Client: The target is a DUF371 domain-containing protein from Nitrososphaerota.

Target sequence: MVQDEVIFYGHPNVQSLHGKTVEITKDEHLTLRGDCIIGVRASKACADLDETLKRRLASNDSVVSIEIMVGSETFVINGRGDERISLQNPHDIVIRKTNFVCPRTLSVRCDKASSDVPRKIVKMLQDKDAKGIFRITIE

Starting minibinder: MSDKKKAKKIIKELKPIFIRTFERILKSEEISPEEYSQSEMESVIDEAIEKNEKKLVKEVLSKKTKEAVIDAVDEIIHEAIKKEIERRKQ

A model of the two together, with the target as the first chain:
């Protein structure tokens, strides 16, 4: 088991309405056009993740579990690694329902996107002081 | 410095945010970031600012907070970037 965690915070403009992706970002600003972003001021981006985790994600065989935890609420997304995953982006972490890979892509073929995040969690994340944890696990 | 000139300066200072907007559009459209260099993104953004200058200035002058300015200006720039990306998808 290899695991890493990223702390992120809410923002009034969090919508979590994108049908294909979920994103957290180190950016402090979020406009309403950022409809896949669930959190800002993230403690880590792709480039900052654990090196063992990065190596495991760069495999087509890896099964990835992503937990989004806000207060007492937890939402789980399951996905896969991909040999093309580089995790070189210094600003963002993105997971995707599709198989598209770029330097922001953490996981592909995920079973959920930002539109699937329970609206209770989304409402909690519209508070700029709400703290979330984005936990990445590979067995 | 006139209000219009100050507004133009503010718009230029927001270019790092517009670059982030460009990158987010590429992400949402699932376009490889390697298809656009930094200088190409800046060129598209400079053109978007030029073509929409009156609208951008109006938004800067009409909003009371930095956050409201950024939201309004970003909406205009976002639509301009999307149009240019669609034009280039040939």
């Amino acid at each position: 088991m290899v695991q890493d965690e990223v702390i992120f915070y809410g923002h009034p403009n969090v919508q979590s309405l994108h049908g294909k992706t979920v994103e957290i970002t180190k950016d402090e600003h979020l406009t309403l056009r950022g409809d896949c972003i669930i959190g800002v001021r993230a403690s880590k981006a792709c480039a900052d993740l654990d090196e063992t985790l990065k190596r495991r994600l760069a495999s087509n065989d890896s099964v990835v579990s992503i937990e989004i935890m806000v207060g007492s609420e937890t939402f789980v997304i399951n996905g896969r690694g991909d040999e093309r995953i580089s995790l070189q982006n210094p600003h963002d972490i993105v997971i995707r329902k599709t198989n598209f890979v770029c330097p922001r892509t953490l996981s592909v073929r995920c079973d959920k996107a930002s539109s699937d995040v329970p609206r209770k969690i989304v409402k909690m994340l519209q508070d700029k002081d709400a703290k979330g944890i984005f936990r990445i696990t590979i067995e | 410095m006139s209000d219009k000139k100050k507004a133009k300066k503010i718009i230029k200072e927001l270019k790092p945010i517009f670059i982030r907007t460009f990158e987010r559009i590429l992400k949402s459209e699932e376009i490889s970031p390697e298809e656009y260099s930094q200088s190409e993104m800046e060129s598209v953004i400079d053109e978007a600012i030029e073509k929409n200058e009156k609208k951008l200035v109006k938004e800067v002058l009409s909003k009371k907070t930095k956050e409201a300015v950024i939201d309004a200006v970003d909406e205009i720039i976002h639509e301009a970037i999307k149009k240019e990306i669609e034009r280039r998808k040939q």

Consultant: Every structure here, and every gain, loss or tie in binding, is a computational estimate rather than a measurement.

Client: How would mutating the binder's glutamate 30 to methionine, isoleucine 31 to tryptophan and glutamate 79 to serine change the interaction?

Consultant: It is predicted to weaken it. In the binder's loop, Glu30 forms a salt bridge with target Arg96, and Ile31 grazes target Phe100. On helix 3, Glu79 pairs with target Arg33. Removing both acids may cost that attraction, but the mutant has no reliable pose to inspect.

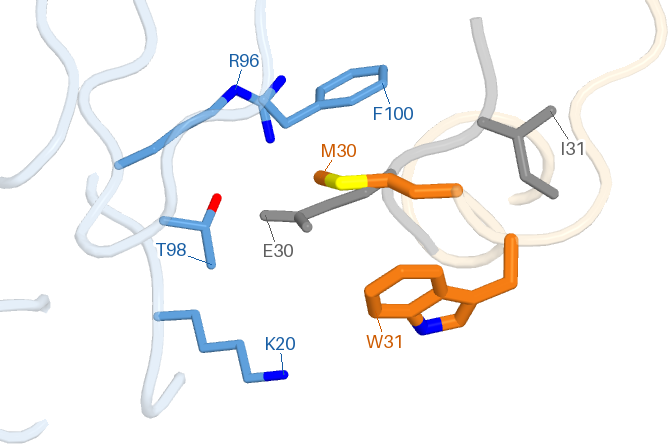
Glutamate 30 to methionine and isoleucine 31 to tryptophan, old side chains gray and new orange, with target Lys20, Arg96, Thr98 and Phe100 in blue. Throughout, dashed lines are the polar contacts of just the one model drawn; the text follows the consensus of the predictions, so the two can differ.

Client: Should glutamate 23 to tyrosine, aspartate 71 to leucine and glutamate 79 to aspartate be avoided?

Consultant: Together, yes: predicted binding drops sharply. The binder's Glu23, on helix 1, makes a salt bridge with target Arg104 that tyrosine cannot form. Asp71, on helix 3, only skims the target around Thr31. The new contacts are uncertain.

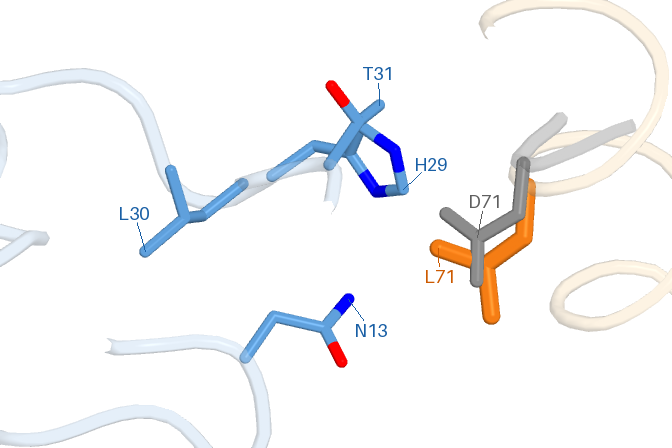
Aspartate 71 to leucine, overlaid on the parent's pose, with target Asn13, His29, Leu30 and Thr31.

Client: Would just aspartate 71 to leucine and glutamate 79 to aspartate tighten or loosen the grip?

Consultant: Loosen it, in the predictions. No dependable pose emerges, though the shorter Asp79 may reach target Arg33 less easily. The loss is milder than the previous mutant's, suggesting that Tyr23 adds harm there.

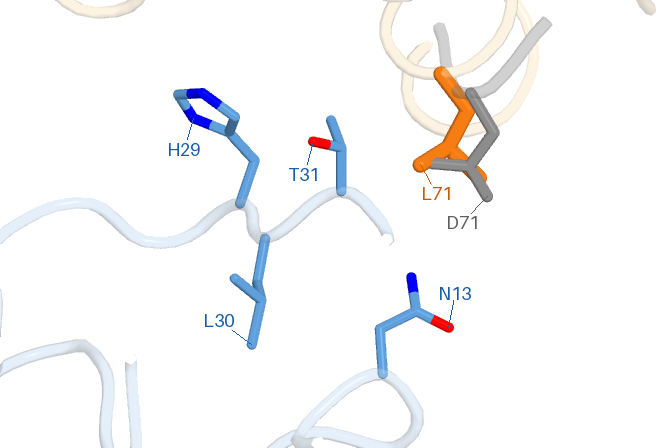
Aspartate 71 to leucine, with target Asn13, His29, Leu30 and Thr31.

Client: Is the mutant with glutamate 30 to arginine and histidine 78 to serine stronger or weaker than the parent sequence?

Consultant: Much weaker, as modelled. Arginine would put a positive charge near target Arg96, and serine removes the helix 3 ring resting against target Arg33. Either could matter, but the mutant's placement is unresolved.

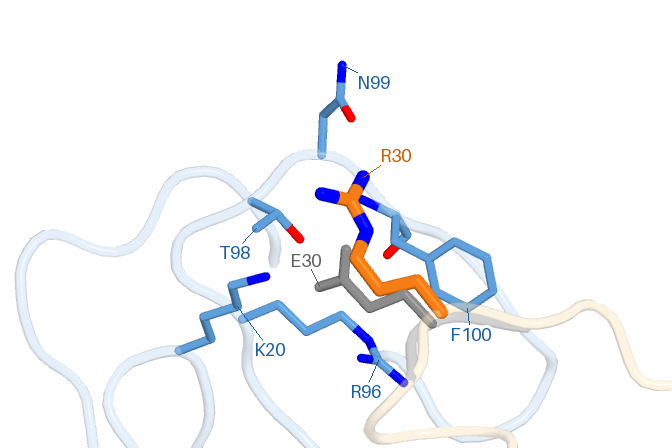
Glutamate 30 to arginine, overlaid on the parent's pose, with target Arg96, Thr98 and Phe100.

Client: Do isoleucine 31 to leucine and lysine 82 to aspartate push affinity up or down?

Consultant: Far down, by prediction. Ile31 hardly meets the target, Lys82 on helix 3 has no lasting partner, and the mutant lacks a trustworthy pose. The contacts don't explain this loss.

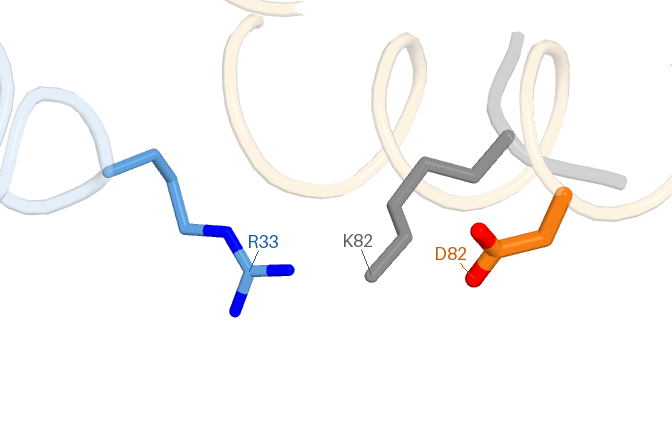
Lysine 82 to aspartate, overlaid on the parent's pose, with target Arg33.

Client: How would glutamate 79 to glycine and lysine 82 to isoleucine change the interaction?

Consultant: They are expected to weaken it. Glycine gives up the salt bridge to target Arg33, and its flexibility may destabilize helix 3. Without a clear pose, neither mutation can be singled out.

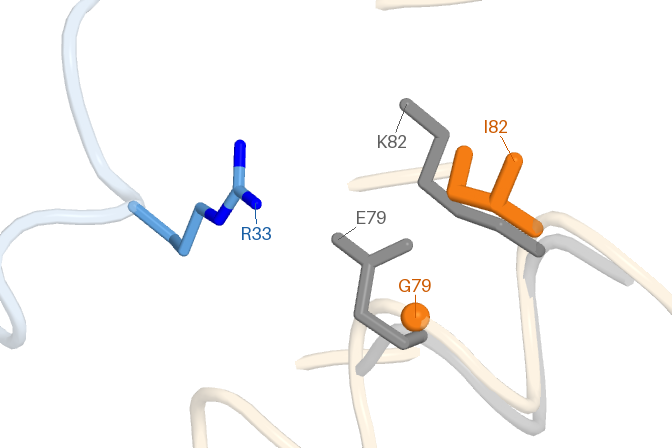
Glutamate 79 to glycine and lysine 82 to isoleucine, with target Arg33.

Client: Should I avoid arginine 24 to lysine with isoleucine 70 to leucine?

Consultant: Yes, computed binding falls steeply. Arg24, on helix 1, pairs with target Asp27 and lies against target Ile37, while Ile70, on helix 3, leans on target His29. The new contacts are unknown, but both swaps preserve charge, so shape may matter.

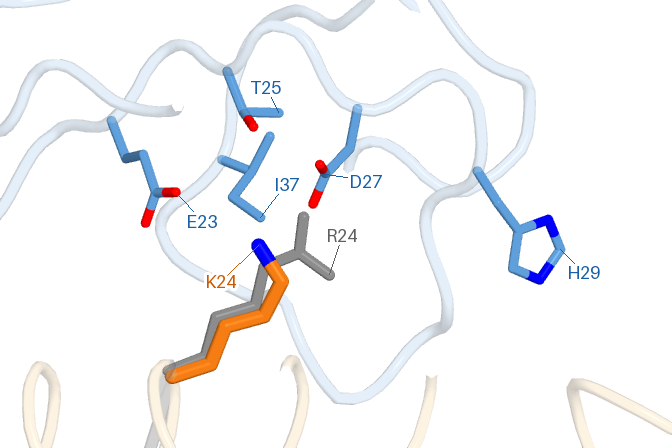
Arginine 24 to lysine, with target Glu23, Thr25, Asp27 and Ile37.

Client: Would arginine 20 to lysine and proline 33 to leucine tighten or loosen the grip?

Consultant: Loosen it greatly, as predicted, leaving no settled pose. Arg20, on helix 1, bridges target Asp27 and Asp92, which lysine's single amine may struggle to do. The loop's Pro33 nestles against target Cys102 and Pro103, and leucine lacks its rigidity.

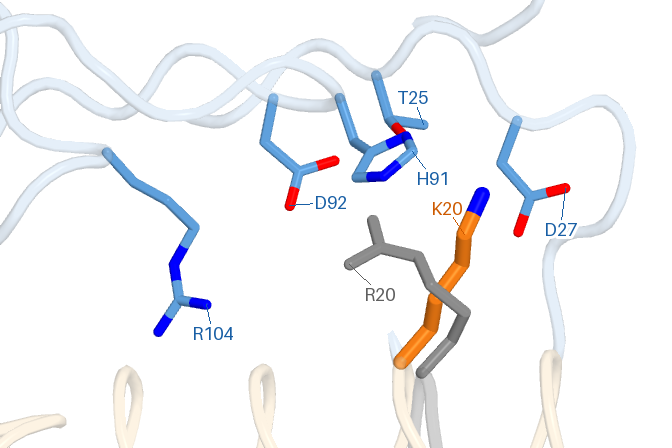
Arginine 20 to lysine, with target Asp27, His91, Asp92 and Arg104.

Client: Do aspartate 71 to glutamate and glutamate 75 to lysine make a stronger or weaker binder?

Consultant: A far stronger one, by prediction, and it becomes the parent sequence. Where Asp71 only skims the surface, Glu71 packs against target Thr31 and Leu32, hydrogen-bonds to Leu32's backbone, and makes a salt bridge and a backbone hydrogen bond with target Arg33. The extra carbon plausibly supplies the reach.

One helical turn along, Lys75 keeps Glu75's packing against Arg33 without its salt bridge. The binder's Asp74 gains a bridge to that arginine as Glu79 loses one, and its Ile17 replaces Ile70 against target His29. The credit belongs to the pair.

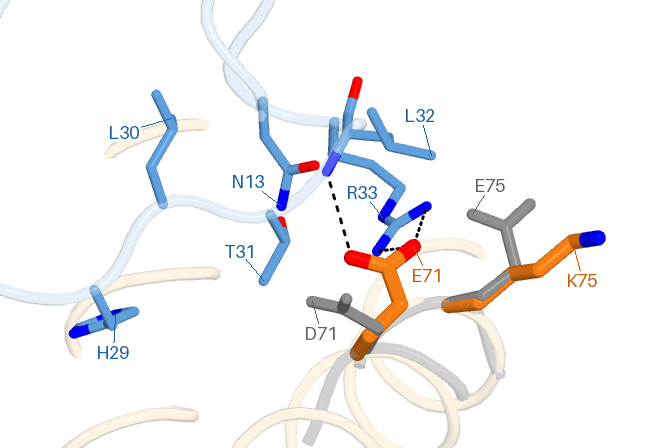
Aspartate 71 to glutamate and glutamate 75 to lysine, with target Thr31, Leu32 and Arg33.

Client: In your opinion, do isoleucine 31 to valine and lysine 75 to arginine move affinity up or down?

Consultant: Neither, the predictions suggest, so the parent sequence stays. Val31 brushes target Phe100 as Ile31 does. Arg75 has less contact with target Arg33 than Lys75, perhaps offset by new contacts from the binder's Arg20 and Arg24 to target His29.

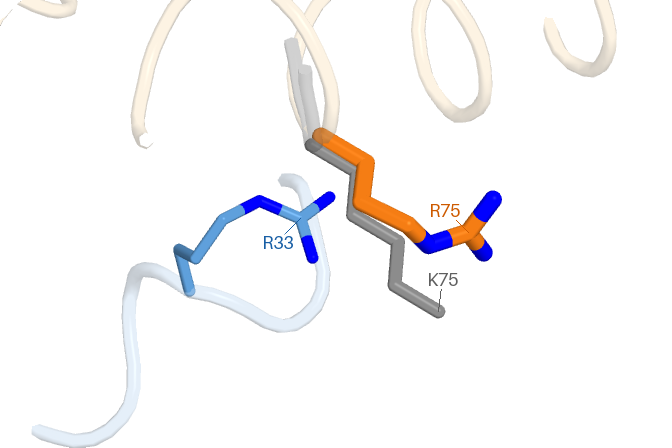
Lysine 75 to arginine, with target Arg33.

Client: How would glutamate 71 to tyrosine and lysine 75 to tryptophan change the interaction?

Consultant: They would greatly weaken the modelled interaction. The binder sits differently, and neither aromatic residue keeps a stable contact. The bulky rings probably cannot reproduce the network around target Leu32 and Arg33.

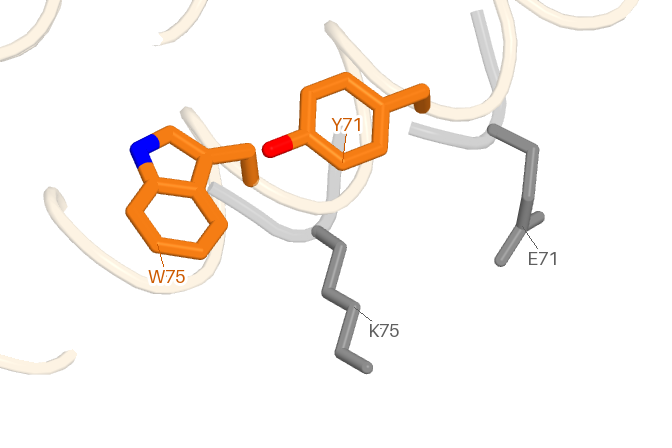
Glutamate 71 to tyrosine and lysine 75 to tryptophan, with the parent overlaid on the mutant's pose and no target residue near enough to draw.

Client: Should glutamate 71 to glutamate's neighbours stay as they are while serine 28 to lysine and serine 32 to proline go in, or should that pair be avoided?

Consultant: There is no need to avoid it: predicted binding improves, and this mutant becomes the parent sequence. Both serines make only glancing contact. Lys28, on helix 1, lies against target His18 and forms a salt bridge with target Asp35, while Pro32, in the loop, rests on target Phe100. A longer, charged side chain and a nonpolar ring may each help.

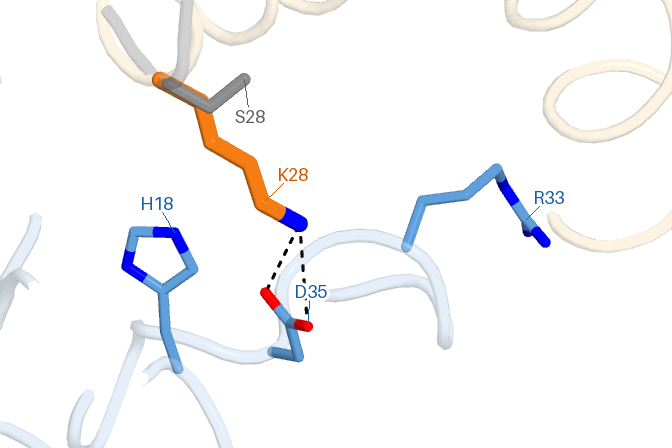
Serine 28 to lysine, with target His18, Arg33 and Asp35.

Client: Would glutamate 71 to tyrosine and lysine 75 to glutamine tighten or loosen the grip?

Consultant: Loosen it severely, as computed, with no dependable pose. Tyr71 fares badly beside either tryptophan or glutamine, which suggests that losing Glu71's bonds to target Leu32 and Arg33 is the shared problem.

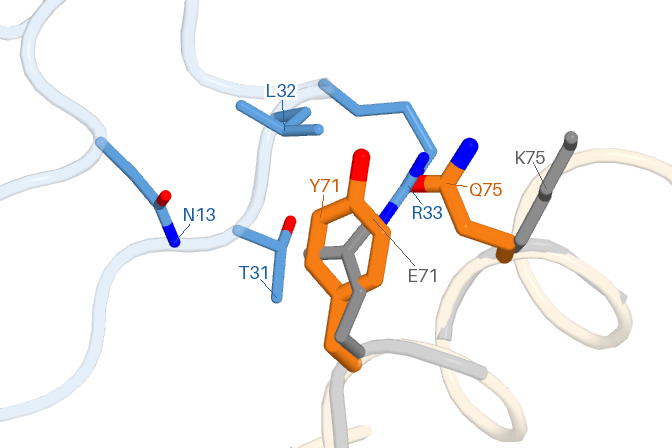
Glutamate 71 to tyrosine and lysine 75 to glutamine, overlaid on the parent's pose, with target Thr31, Leu32 and Arg33.

Client: Is the mutant with arginine 24 to glycine and glutamate 30 to leucine stronger or weaker?

Consultant: Far weaker, by prediction. Its placement is unclear, but glycine cannot pair with target Asp27, and leucine cannot make Glu30's polar bonds to target Arg96 and Thr98. Two anchors probably go at once.

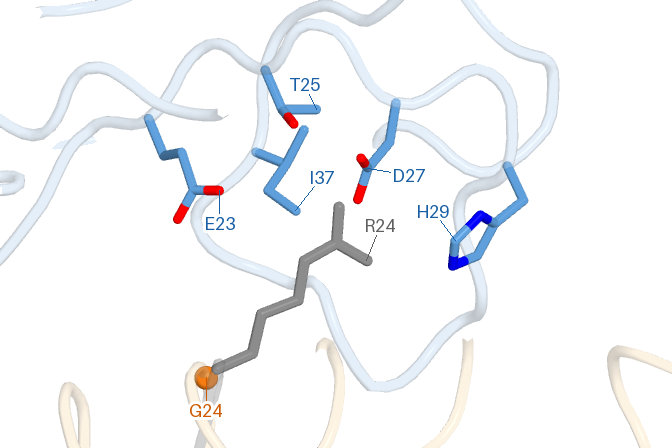
Arginine 24 to glycine, overlaid on the parent's pose, with target Glu23, Asp27 and Ile37.

Client: Do arginine 24 to lysine and glutamate 71 to aspartate push affinity up or down?

Consultant: Expected affinity goes far down. The charges are unchanged, so arginine's broad tip at target Asp27 or glutamate's reach toward target Arg33 may be needed. There is no firm pose to confirm either.

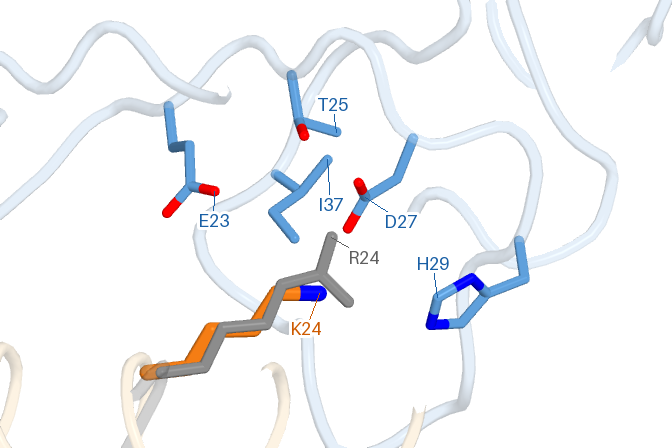
Arginine 24 to lysine, overlaid on the parent's pose, with target Glu23, Asp27 and Ile37.

Client: How would arginine 20 to glutamate, isoleucine 70 to glutamine and glutamate 71 to lysine change the interaction?

Consultant: They are predicted to weaken it drastically. Ile70 now only grazes target Thr31, so the charge reversals are likelier causes. Although the pose is uncertain, Glu20 would face target Asp27 and Asp92, and Lys71 would face target Arg33, inviting repulsion.

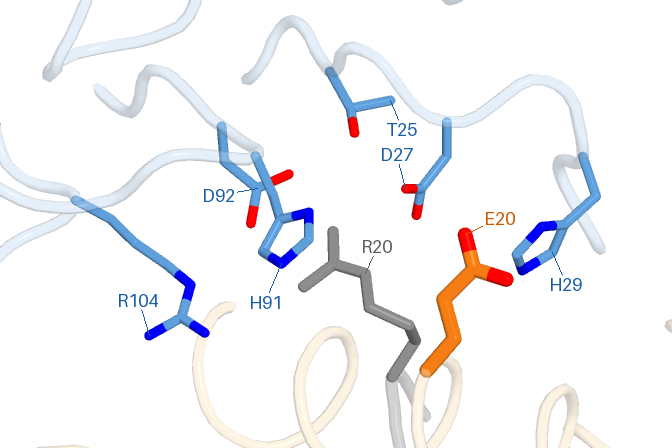
Arginine 20 to glutamate, overlaid on the parent's pose, with target Asp27, His91 and Asp92.

Client: Should isoleucine 17 to histidine, lysine 28 to serine and glutamate 71 to tyrosine be avoided?

Consultant: As a set, yes: modelled binding plunges. The mutant cannot be placed reliably, but it changes the helix 1 residue lying against target His29 and removes charges that pair with target Asp35 and Arg33. All three may contribute.

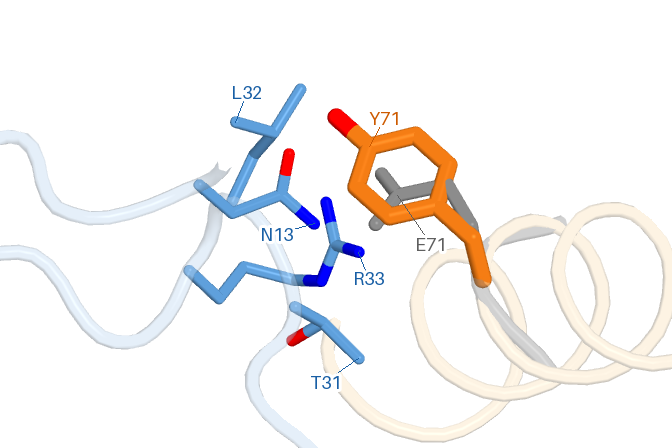
Glutamate 71 to tyrosine, overlaid on the parent's pose, with target Thr31, Leu32 and Arg33.

Client: Would glutamate 23 to aspartate, lysine 27 to serine and histidine 78 to aspartate tighten or loosen the grip?

Consultant: Tighten it, in the predictions, making this the parent sequence. On helix 1, Ser27 gives up Lys27's salt bridge to target Glu23, but keeps the backbone hydrogen bond with target Arg96 and adds another hydrogen bond to it. Asp78 lies against target Arg33 as His78 does, now with a complementary charge, and the binder's Lys28 gains a hydrogen bond to that arginine's backbone.

However, Asp23 scarcely reaches target Arg104, and Glu30 loses its bridge to target Arg96. With salt bridges disappearing, the contacts only partly explain the gain.

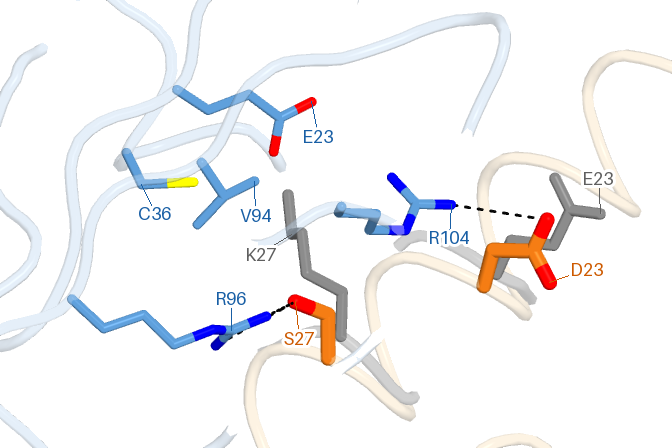
Lysine 27 to serine and glutamate 23 to aspartate, with target Glu23, Val94, Arg96 and Arg104.

Client: Which design is best overall?

Consultant: That last mutant, which is predicted to bind far better than the start. It carries Asp23, Ser27, Lys28, Pro32, Glu71, Lys75 and Asp78.

Final sequence: MSDKKKAKKIIKELKPIFIRTFDRILSKEEIPPEEYSQSEMESVIDEAIEKNEKKLVKEVLSKKTKEAVIEAVDKIIDEAIKKEIERRKQ

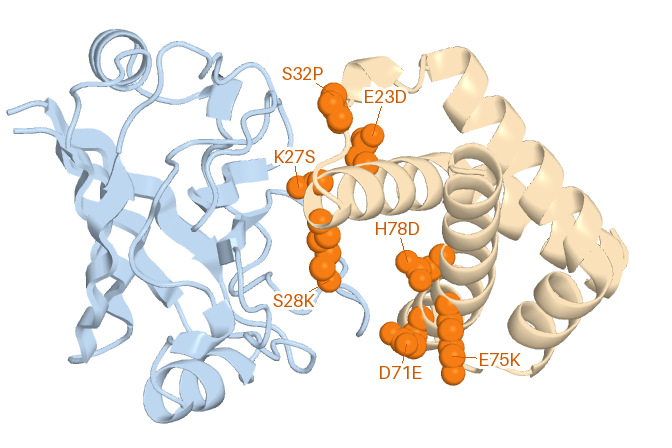
The whole final complex, target pale blue and binder pale orange, with side chains that differ from the start as orange spheres.

Client: What does this target want from a binder?

Consultant: On helix 1, the predictions favor arginines at 20 and 24 facing target Asp27 and Asp92, lysine at 28 reaching target Asp35, and isoleucine at 17 against target His29. A small polar residue at 27 suits target Arg96. In the loop, they favor Glu30 beside target Thr98 and Phe100, and Pro33 against target Cys102.

On helix 3, they favor acids around target Arg33: a glutamate at 71, long enough to reach target Leu32's backbone, supported by Asp74 and Asp78. Position 75 need not be acidic.

They disfavor combinations that replace either arginine, even with lysine, remove the acid at 30, or put a shorter, aromatic or positive residue at 71. Because the mutations come in groups, these preferences for individual positions remain inferences.